User: The target is SecB, a protein-export chaperone, from Leuconostoc mesenteroides; the sequence may cover only one domain of it. The binder is a 90-residue minibinder.
Target sequence: MAKPSAFQFSNPILEKISFNLNDNPELETGKLSLKFGTTDFEDDGSGGKSAKARLIISNEDTELTNPKEQLPYEFSVTYTAVFHWSSSDISDDQASKLLYVNGQALLLSYFRPIINTVVRASGAPNFNLPFIDFRDDGPIEKLKNKNNQ
Starting design: SKKTLKFGDSEIEYIEDIYDENGELVASKYIAKLNMEDKEELIEYIREKAGDNPFIEALIERLEEAEDQEEFQGIAGDLIYAFLYQMEQQ

Computed backbone of the complex, before any changes:
Amino acid sequence: MAKPSAFQFSNPILEKISFNLNDNPELETGKLSLKFGTTDFEDDGSGGKSAKARLIISNEDTELTNPKEQLPYEFSVTYTAVFHWSSSDISDDQASKLLYVNGQALLLSYFRPIINTVVRASGAPNFNLPFIDFRDDGPIEKLKNKNNQ
Amino acid sequence: SKKTLKFGDSEIEYIEDIYDENGELVASKYIAKLNMEDKEELIEYIREKAGDNPFIEALIERLEEAEDQEEFQGIAGDLIYAFLYQMEQQ
């Protein structure tokens, strides 16, 4: 059973942000790309392991022929954080799952106020990203089964 | 298709699925129908059930810093998602 209490991490860092307002800010934001990954897990010299997690969120779409006319703006935002955990409390497999689910949720939560601030400052309509369940049988589906819906 | 679910006094509403270029399902979008006025109640509920979870506590801190209702709802969703995953692991 996973022991999330064995994790330690610093506040996520905004590693990169780009934002360019286009001529038609009233358009819909378009397709979002969300890319999450971690470095290889490395010994941290104290009996534990560490990894850097990265979440990139963007509406840039290289398949669009004329993005300046098809998107209200083009952005890319990268958040990272370094995570540490005790190898005696958490296996690599458990750590990978916790980083993928909880780590990604944490990074997404940092993304929201940054992009909202930038979009609002540009005068474009508010951008609100609903939360995302990255699994087709994720926690929401299991909650549904428990409630006998 | 997915439907609205109860979570404590709040509801989680399905919005849409996200597919890749091959038509395979990669994620689903949800919204937590929560008002900022209910923040303390949500936090109390989650802390009681979650136990010692630094991801949960960090997300609670993010939630407390939300500046408006839309930002609050997004971060509340992130928190609920992480919490439900923890409950799944028990």
């Amino acid at each position: 059973m996973a022991k999330p209490s064995a994790f330690q991490f610093s506040n996520p860092i905004l590693e990169k942000i780009s934002f360019n307002l286009n001529d038609n800010p009233e358009l819909e934001t378009g397709k979002l790309s969300l890319k999450f990954g971690t470095t290889d897990f490395e010994d941290d010299g104290s009996g534990g392991k560490s990894a850097k997690a990265r979440l990139i969120i963007s509406n840039e779409d290289t398949e669009l022929t004329n993005p300046k006319e098809q998107l209200p703006y083009e952005f890319s935002v990268t958040y990272t954080a370094v995570f540490h955990w005790s190898s005696s409390d958490i296996s690599d497999d458990q750590a990978s799952k916790l980083l993928y689910v909880n780590g990604q949720a944490l990074l997404l939560s940092y993304f929201r106020p940054i992009i909202n601030t930038v979009v609002r400052a540009s005068g474009a309509p508010n951008f609100n990203l609903p939360f995302i369940d990255f699994r087709d049988d994720g926690p929401i589906e299991k909650l549904k089964n428990k409630n006998n819906q | 298709s997915k439907k609205t679910l109860k979570f404590g006094d709040s509801e989680i509403e399905y919005i849409e699925d996200i597919y890749d270029e091959n038509g395979e399902l990669v994620a689903s979008k949800y919204i937590a129908k929560l008002n900022m006025e209910d923040k303390e109640e949500l936090i109390e509920y989650i802390r009681e059930k979650a136990g010692d979870n630094p991801f949960i506590e960090a997300l609670i801190e993010r939630l407390e810093e939300a500046e408006d209702q839309e930002e609050f709802q997004g971060i509340a969703g992130d928190l609920i998602y992480a919490f439900l995953y923890q409950m799944e692991q028990q």
What is the target, and where does the binder sit?

Expert: SecB is a chaperone that helps keep proteins unfolded until they are exported. The modelled site is mostly helix surface, running from Lys97 to Arg120, bordered by strand residues Phe7, Phe9 and Phe83 and by a loop from Asn126 to Arg135. It is greasy and aromatic in places, with arginines around it. In the starting model, the binder's Phe55 lies among the target's three strand phenylalanines, its Tyr30 pairs with loop residue Phe131, and its Asp78 forms a salt bridge with Arg112. Every structure and every outcome we discuss is computed, not measured.

User: Before I put the first mutant on the order sheet, tell me: does it hurt predicted binding? The changes are glycine in place of Ala82, in helix 3, and alanine in place of Gln90, at the end of the chain.

Expert: Yes, predicted binding suffers badly, so the starting design remains the current lead. Ala82 lightly touches the target's Asn102 and Ala105, and Gln90 grazes Met1. With both changes the model no longer settles on a trustworthy docked arrangement, so there are no new contacts to compare. Glycine makes helices more flexible, which may contribute, but the pair was not separated.

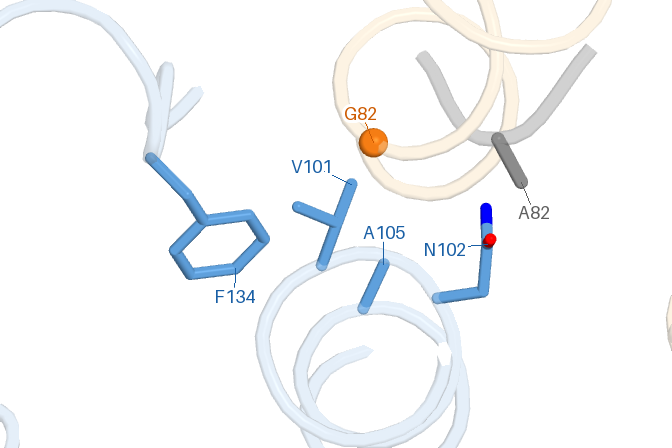
Glycine in place of Ala82, with the old side chain gray, the new one orange and the target's Val101, Asn102, Ala105 and Phe134 blue. Only one of the repeated predictions is pictured each time, with dashes for its possible hydrogen bonds; the discussion ignores those that don't recur across predictions.

User: Comment on whether phenylalanine in place of Tyr30, in strand 3, together with valine in place of Ala82, favours or disfavours predicted binding.

Expert: The prediction is that it favours binding, and this mutant becomes the current lead. Tyr30 packs on the target's Phe131, Asp133 and Ile140 and pairs with Phe131 through the backbone; Phe30 keeps only the packing on Phe131. Val82 now packs on Asn102, where alanine made light contact. Elsewhere, the binder's Glu70 gains a hydrogen bond to Asn126, while Leu59 loses Ala105. Valine's larger greasy surface may help, but the gain belongs to the pair.

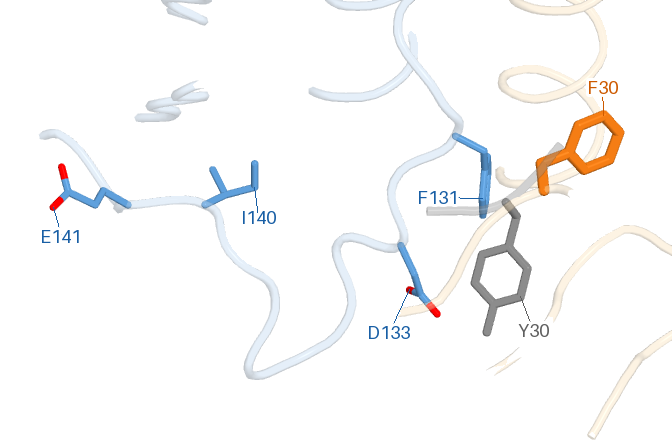
Phenylalanine in place of Tyr30, near the target's Phe131, Asp133, Ile140 and Glu141.

User: Is complex formation predicted to be favoured or disfavoured by valine in place of Leu59, in helix 2, plus arginine in place of Glu71, in helix 3?

Expert: Disfavoured, by the prediction, and the current lead stands. Leu59 packs on the target's Leu106, but Val59 has no lasting contact, perhaps because it is shorter. Arg71 still packs on Pro113, as Glu71 did. The pose also moves: the binder's Leu25 and Ser28 reach Arg135 and its Pro54 meets Ile90, while Asp52 loses Ser5, and Asn53 and Pro54 lose Pro4.

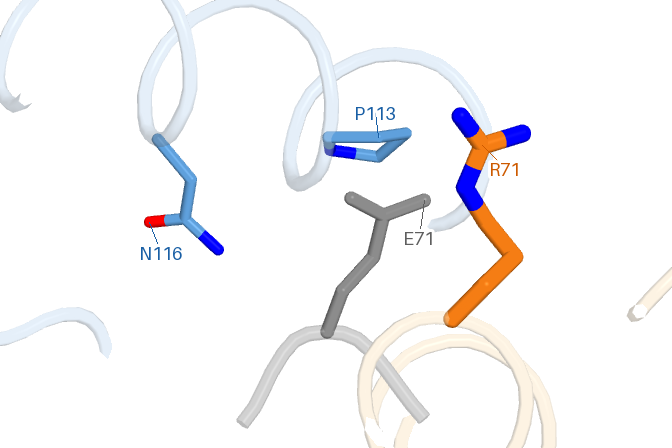
Arginine in place of Glu71, beside the target's Pro113 and Asn116.

User: May I ask whether the next mutant is predicted to bind more or less avidly than the current lead? It has alanine in place of Ile31, in strand 3, and valine in place of Glu71.

Expert: More avidly, by prediction, so it takes over as the current lead. Ile31 has no lasting target contact, and Ala31 only brushes Pro130 and Phe131. At position 71, glutamate packs on the target's Pro113 alone, whereas valine packs on Arg112, Pro113 and Asn116. The binder's Glu70 gives up its contacts with Asn126 and Asn128. An uncharged, greasy side chain plausibly suits Pro113 better, though the two changes arrive together.

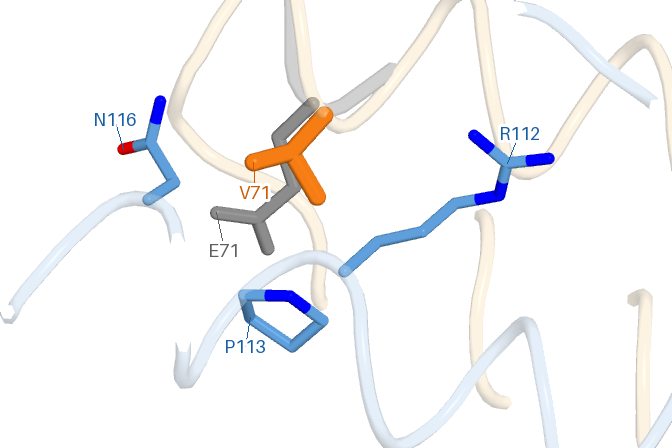
Valine in place of Glu71, against the target's Arg112, Pro113 and Asn116.

User: Does predicted binding suffer with glycine in place of Leu5, in strand 1, and lysine in place of Ala27, in strand 3?

Expert: No, the prediction is essentially neutral, and the current lead is kept. Leu5 packs on the target's Phe131, and Gly5 loses that. Ala27 packs on Phe134, while Lys27 only grazes Asp136. The pose shifts as well. Two contacts weaken without a predicted cost, and the listed contacts don't explain why.

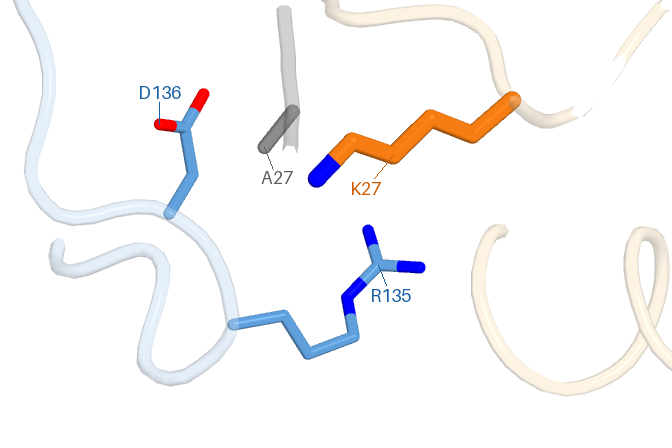
Lysine in place of Ala27, near the target's Arg135 and Asp136, with the old binder laid onto the new pose.

User: Comment on whether isoleucine in place of Ala31, together with tyrosine in place of Phe55, in helix 2, favours or disfavours predicted binding.

Expert: It is predicted to disfavour binding strongly, and the current lead stays. Ile31 loses the light touch on the target's Pro130 and Phe131. Phe55 packs on Phe7, Phe9, Phe83, Asn102 and Gly103; Tyr55 keeps most of that, swaps Gly103 for Leu106, and adds a hydrogen bond to the backbone of Phe7. The binder's Arg62 also gains a hydrogen bond to Tyr110, but Asp52 loses Ser5 and Pro54 loses Phe9. A polar hydroxyl may sit poorly among phenylalanines, though Ile31 could share the blame.

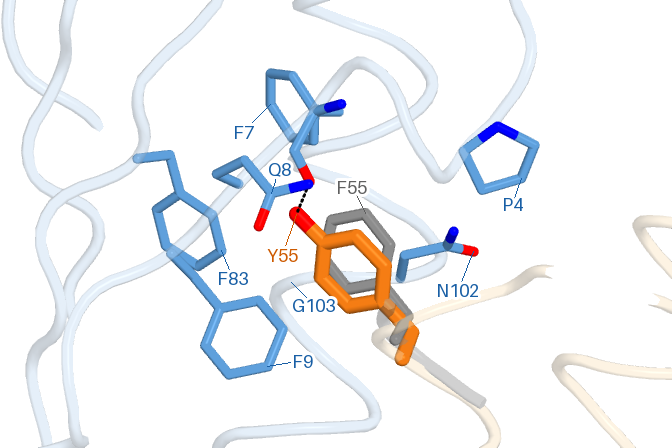
Tyrosine in place of Phe55, among the target's Phe7, Phe9, Phe83, Asn102 and Gly103.

User: Is complex formation predicted to be favoured or disfavoured by leucine in place of Ile12, in strand 2, plus valine in place of Glu24, in a loop?

Expert: Disfavoured, by the prediction, so the current lead is unchanged. Ile12 packs on the target's Phe131, and Leu12 does not, in a shifted pose. Position 24 has no lasting contact either way. Losing greasy contact with Phe131 may matter, but the leucine and isoleucine are similar in size and polarity, so the reason remains unclear.

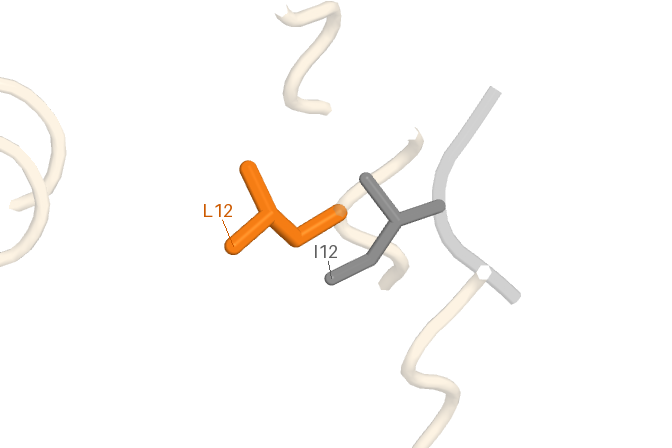
Leucine in place of Ile12, with the old binder laid onto the new pose and no target residue close enough to be drawn.

User: Is the next mutant predicted to bind less or more avidly than the current lead? It puts tyrosine in place of Val71 and aspartate in place of Gly74, both in helix 3.

Expert: Far less avidly, by prediction, and the current lead holds. Val71 packs on the target's Arg112, Pro113 and Asn116; Tyr71 keeps only Pro113. Gly74 offers a backbone hydrogen bond to Arg112, which Asp74 replaces with packing and a salt bridge. The binder's Lys29 gains Pro130, while Asp78 loses Leu108. The new opposite-charge pair does not rescue the prediction; tyrosine's bulk may be one reason, but aspartate is not cleared.

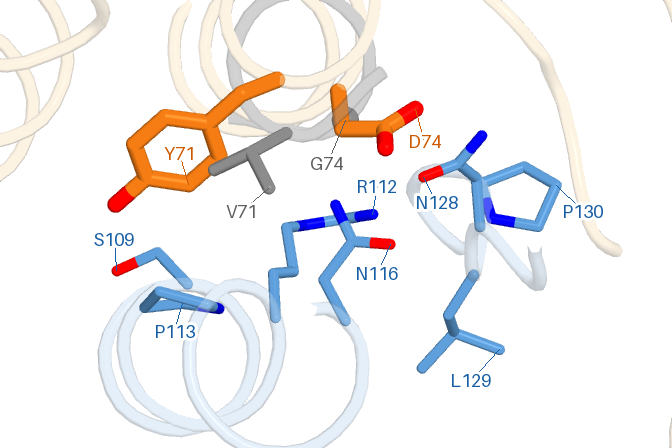
Tyrosine in place of Val71 and aspartate in place of Gly74, near the target's Arg112, Pro113 and Asn116.

User: Would glutamate in place of Gln73 and arginine in place of Glu88, both in helix 3, hurt predicted binding?

Expert: No, the prediction is that they help, and this mutant becomes the current lead. Gln73 has no lasting contact, but Glu73 packs on the target's Phe131. Glu88 has a salt bridge with Arg135, and Arg88 has no lasting contact. The pose shifts: the binder's Glu24 forms a salt bridge with Lys97, and Ala32 and Leu34 pack on Phe131, while Tyr81 loses Asp133 and Phe134. These new contacts may outweigh the lost salt bridge, but neither change can be credited alone.

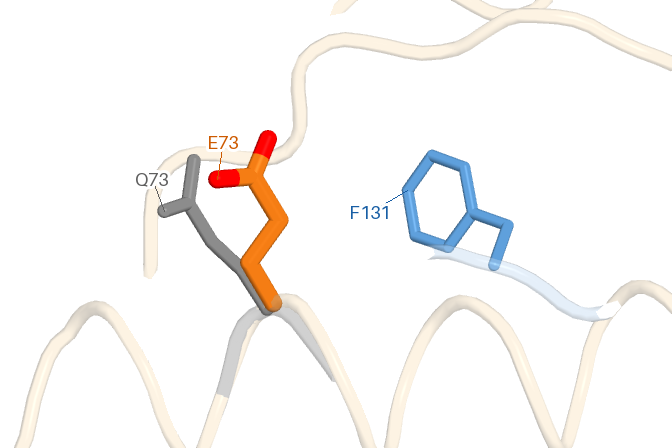
Glutamate in place of Gln73, beside the target's Phe131.

User: Comment on whether leucine in place of Ala27, with arginine in place of Tyr81, in helix 3, favours or disfavours predicted binding.

Expert: It is predicted to disfavour binding strongly, and the current lead stays. Ala27 has no lasting contact, while Leu27 packs on the target's Pro130. Tyr81 packs on Val101 and Ile132; Arg81 loses Val101, though it packs on Phe131, Ile132 and Asp133 and bonds to the backbone of the first two. As the pose shifts, the binder's Ala32, Leu34 and Glu73 all lose Phe131. A charged side chain may be a poor substitute for an aromatic one beside Val101, but the changes are not separated.

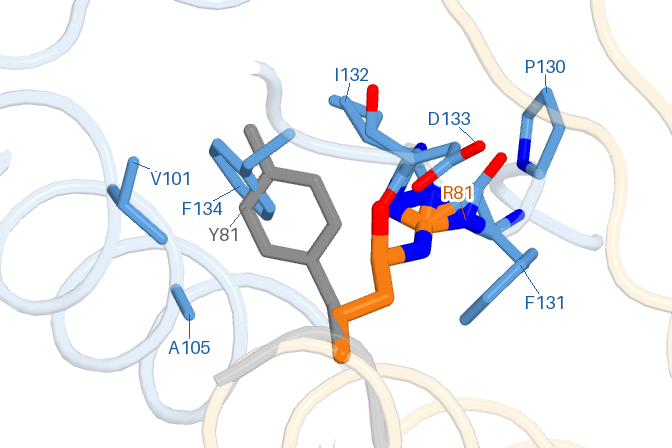
Arginine in place of Tyr81, near the target's Val101, Phe131, Ile132 and Asp133.

User: Is complex formation predicted to be favoured or disfavoured by methionine in place of Phe30, plus phenylalanine in place of Pro54, at the start of helix 2?

Expert: Strongly disfavoured, by the prediction, so the current lead remains. Met30 still packs on the target's Phe131, adds Asp133, and pairs with Phe131 through the backbone. Pro54 packs on Pro4, Ser5, Phe7 and Phe9; Phe54 trades the first two for Gln8 and Phe83. In the shifted pose the binder's Phe55 gains Leu98 and Ala58 gains Leu106, but Leu34 loses Phe131, Asp52 loses Ser5 and Asn53 loses Pro4. Phe54's bulk may disturb this edge, though Met30 could also contribute.

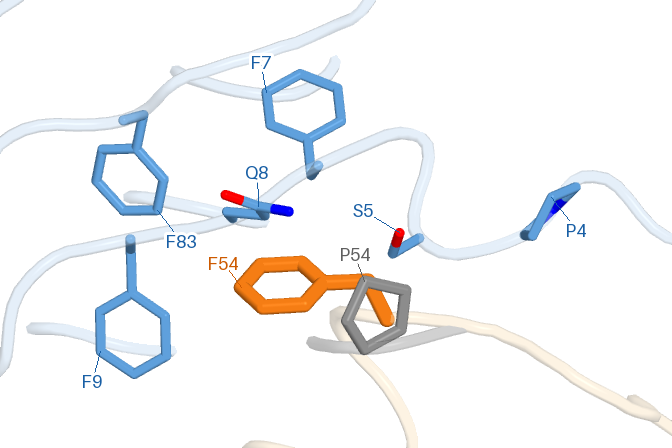
Phenylalanine in place of Pro54, near the target's Pro4, Ser5, Phe7, Phe9 and Phe83.

User: Is the mutant with leucine in place of Ala27 and leucine in place of Gln86, in helix 3, predicted to bind less or more avidly than the current lead?

Expert: Less avidly, by prediction, and the current lead is kept. Leu27 now packs on the target's Arg135, where alanine had no lasting contact. Gln86 brushes Pro4, and Leu86 instead brushes Leu98 and Asn102. The pose shifts, and the binder's Asp52 loses Ser5 while Asn53 and Pro54 lose Pro4. Those losses may outweigh the added greasy surface.

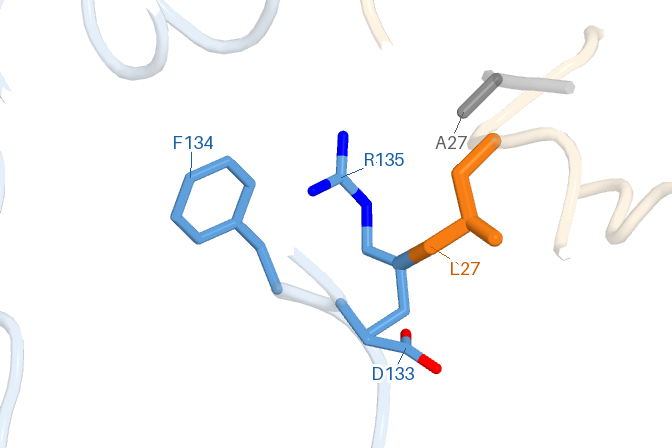
Leucine in place of Ala27, near the target's Asp133, Phe134 and Arg135.

User: Does it hurt predicted binding to put proline in place of Ala32, in strand 3, and glutamate in place of Pro54?

Expert: Yes, predicted binding suffers badly, and the current lead stands. Ala32 packs on the target's Phe131, and Pro32 does not. Pro54's four contacts shrink to Ser5 and Phe9 with Glu54. The pose shifts, and the binder's Glu24 loses its salt bridge with Lys97, Leu34 loses Phe131 and Asp52 loses Ser5. Glutamate's charge is a likely mismatch for the phenylalanines, and proline often disrupts strands; either could be responsible.

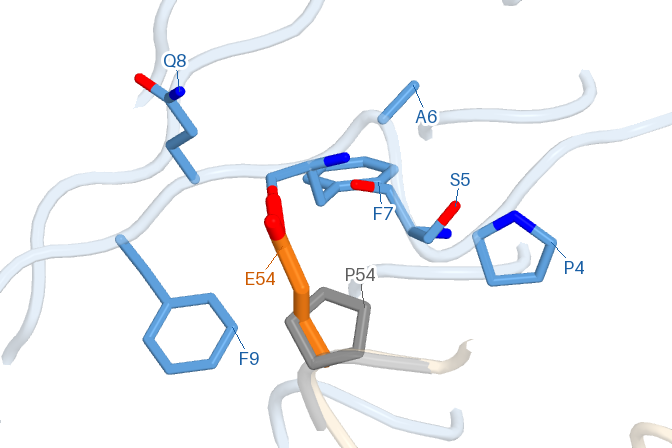
Glutamate in place of Pro54, near the target's Pro4, Ser5, Phe7 and Phe9.

User: Comment on whether arginine in place of Ala27, with histidine in place of Arg62, in helix 2, favours or disfavours predicted binding.

Expert: It is predicted to disfavour binding, so the current lead stays. Arg27 forms salt bridges with the target's Asp133 and Asp136. Arg62 packs on Ser109 and Tyr110; His62 keeps both, adds Pro113 and hydrogen-bonds to Ser109. The only listed loss is the binder's Glu73 from Phe131. On paper the contacts improve, so they don't explain the result.

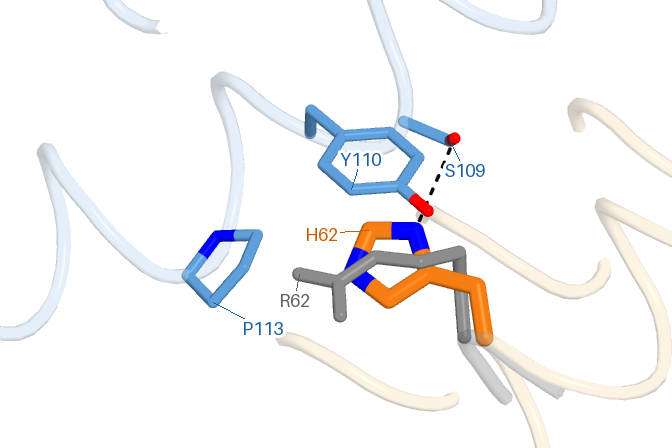
Histidine in place of Arg62, beside the target's Ser109, Tyr110 and Pro113.

User: Is complex formation predicted to be favoured or disfavoured by valine in place of Ile18, in strand 2, plus isoleucine in place of Ala32?

Expert: Disfavoured, by the prediction, and the current lead remains. Val18 gains packing on the target's Arg135, where isoleucine had no lasting contact. Ile32, though larger than alanine, loses Phe131, and in the shifted pose the binder's Leu34 and Glu73 lose it too. The extra bulk at 32 may be unwelcome, but Val18 came with it.

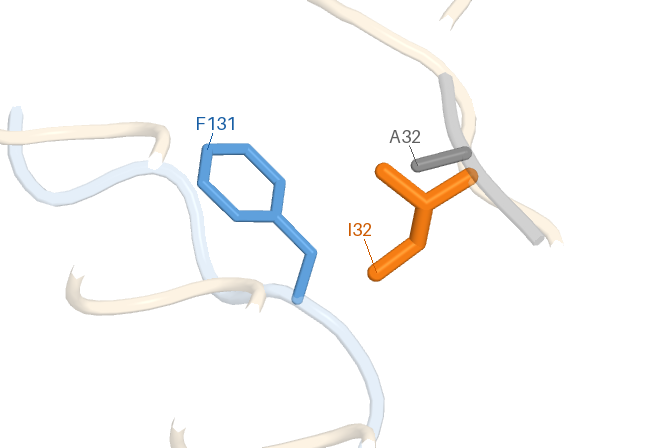
Isoleucine in place of Ala32, near the target's Phe131.

User: And is the mutant with valine in place of Ala32 and leucine in place of Arg62 predicted to bind less or more avidly than the current lead?

Expert: Less avidly, by prediction, so the current lead is unchanged. Val32 only grazes the target's Phe131, and the binder's Leu34 and Glu73 lose it. Leu62 packs on Ser109 and Tyr110 just as Arg62 does. Asp78 gains a hydrogen bond to Ser109 but no longer packs on Arg112. Again, bulk at 32 may be the trouble, though Leu62 also removes a positive charge.

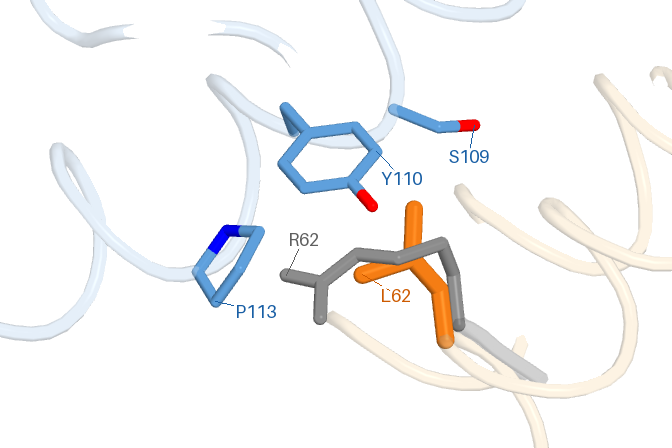
Leucine in place of Arg62, beside the target's Ser109, Tyr110 and Pro113.

User: Would asparagine in place of Pro54 and isoleucine in place of Gln90 hurt predicted binding?

Expert: Yes, severely, by prediction, and the current lead holds. Asn54 hydrogen-bonds to the backbone of the target's Phe7 but packs only on Phe9, losing Pro4, Ser5 and the packing on Phe7. Position 90 has no lasting contact before or after. The pose shifts, separating the binder's Glu73 from Phe131 and ending Asp78's packing on Arg112. A polar side chain may be a poor trade for proline's greasy surface here.

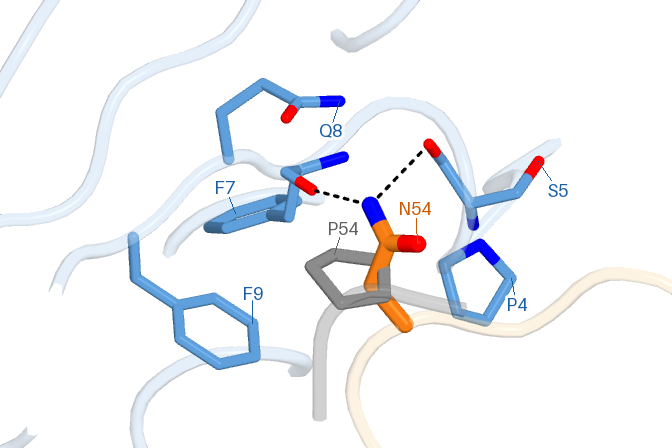
Asparagine in place of Pro54, near the target's Pro4, Ser5, Phe7 and Phe9.

User: Comment on whether tyrosine in place of Val71, with tryptophan in place of Gln89, near the chain's end, favours or disfavours predicted binding.

Expert: It is predicted to disfavour binding strongly, and the current lead stays. Val71 packs on the target's Pro113 and Asn116; Tyr71 swaps Asn116 for Arg112. Trp89 packs on Gln94 and Leu98, where glutamine had no lasting contact. The binder's Glu70 gains a hydrogen bond to Asn128 and Tyr81 gains Phe131, but Ala32 and Leu34 lose Phe131 and Asn53 loses Pro4. Tyrosine's bulk may again be a problem at 71, with Trp89 a second suspect.

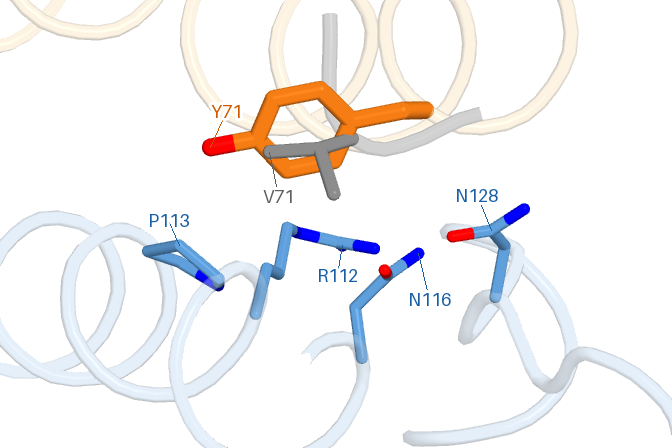
Tyrosine in place of Val71, near the target's Arg112, Pro113, Asn116 and Asn128.

User: That was the last mutant. Which design is the overall best, and what does this target want from a binder?

Expert: The best is the mutant that introduced Glu73 and Arg88. It also carries Phe30, Ala31, Val71 and Val82, and is predicted to be far better than the starting design.
Final design: SKKTLKFGDSEIEYIEDIYDENGELVASKFAAKLNMEDKEELIEYIREKAGDNPFIEALIERLEEAEDQEVFEGIAGDLIYVFLYQMRQQ

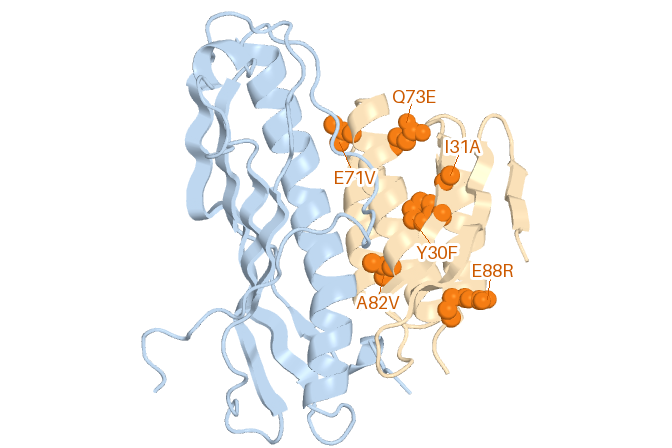
The whole final complex, with the target pale blue, the binder pale orange and the side chains that differ from the start shown as orange spheres.

User: So what should I carry into the next design?

Expert: The predictions favor a greasy core that fits closely. Keep Phe55 among the target's Phe7, Phe9 and Phe83, and Pro54 beside it: phenylalanine, glutamate and asparagine at 54 all came with large predicted losses. Keep Leu59 on Leu106 and Tyr81 on Val101 and Ile132.

Match size to place. Valine looks suited to 71, against Pro113 and Asn116, and to 82, against Asn102; tyrosine at 71 fared badly twice. Position 32, against Phe131, seems to want small alanine, since valine, isoleucine and proline all came with predicted losses. Phenylalanine at 30 serves the same loop.

Around that core, place charges opposite the target's: Asp78 to Arg112, Asp68 to Arg120 and Glu24 to Lys97. These acids were mostly not tested directly. Arg62 is also worth keeping, as both histidine and leucine there came with losses.

Avoid assuming that one more hydrogen bond or salt bridge pays for a disturbed fit; several mutants gained one and were still predicted to be worse. And since every mutant carried two changes, treat each single-position lesson as a lead to test alone.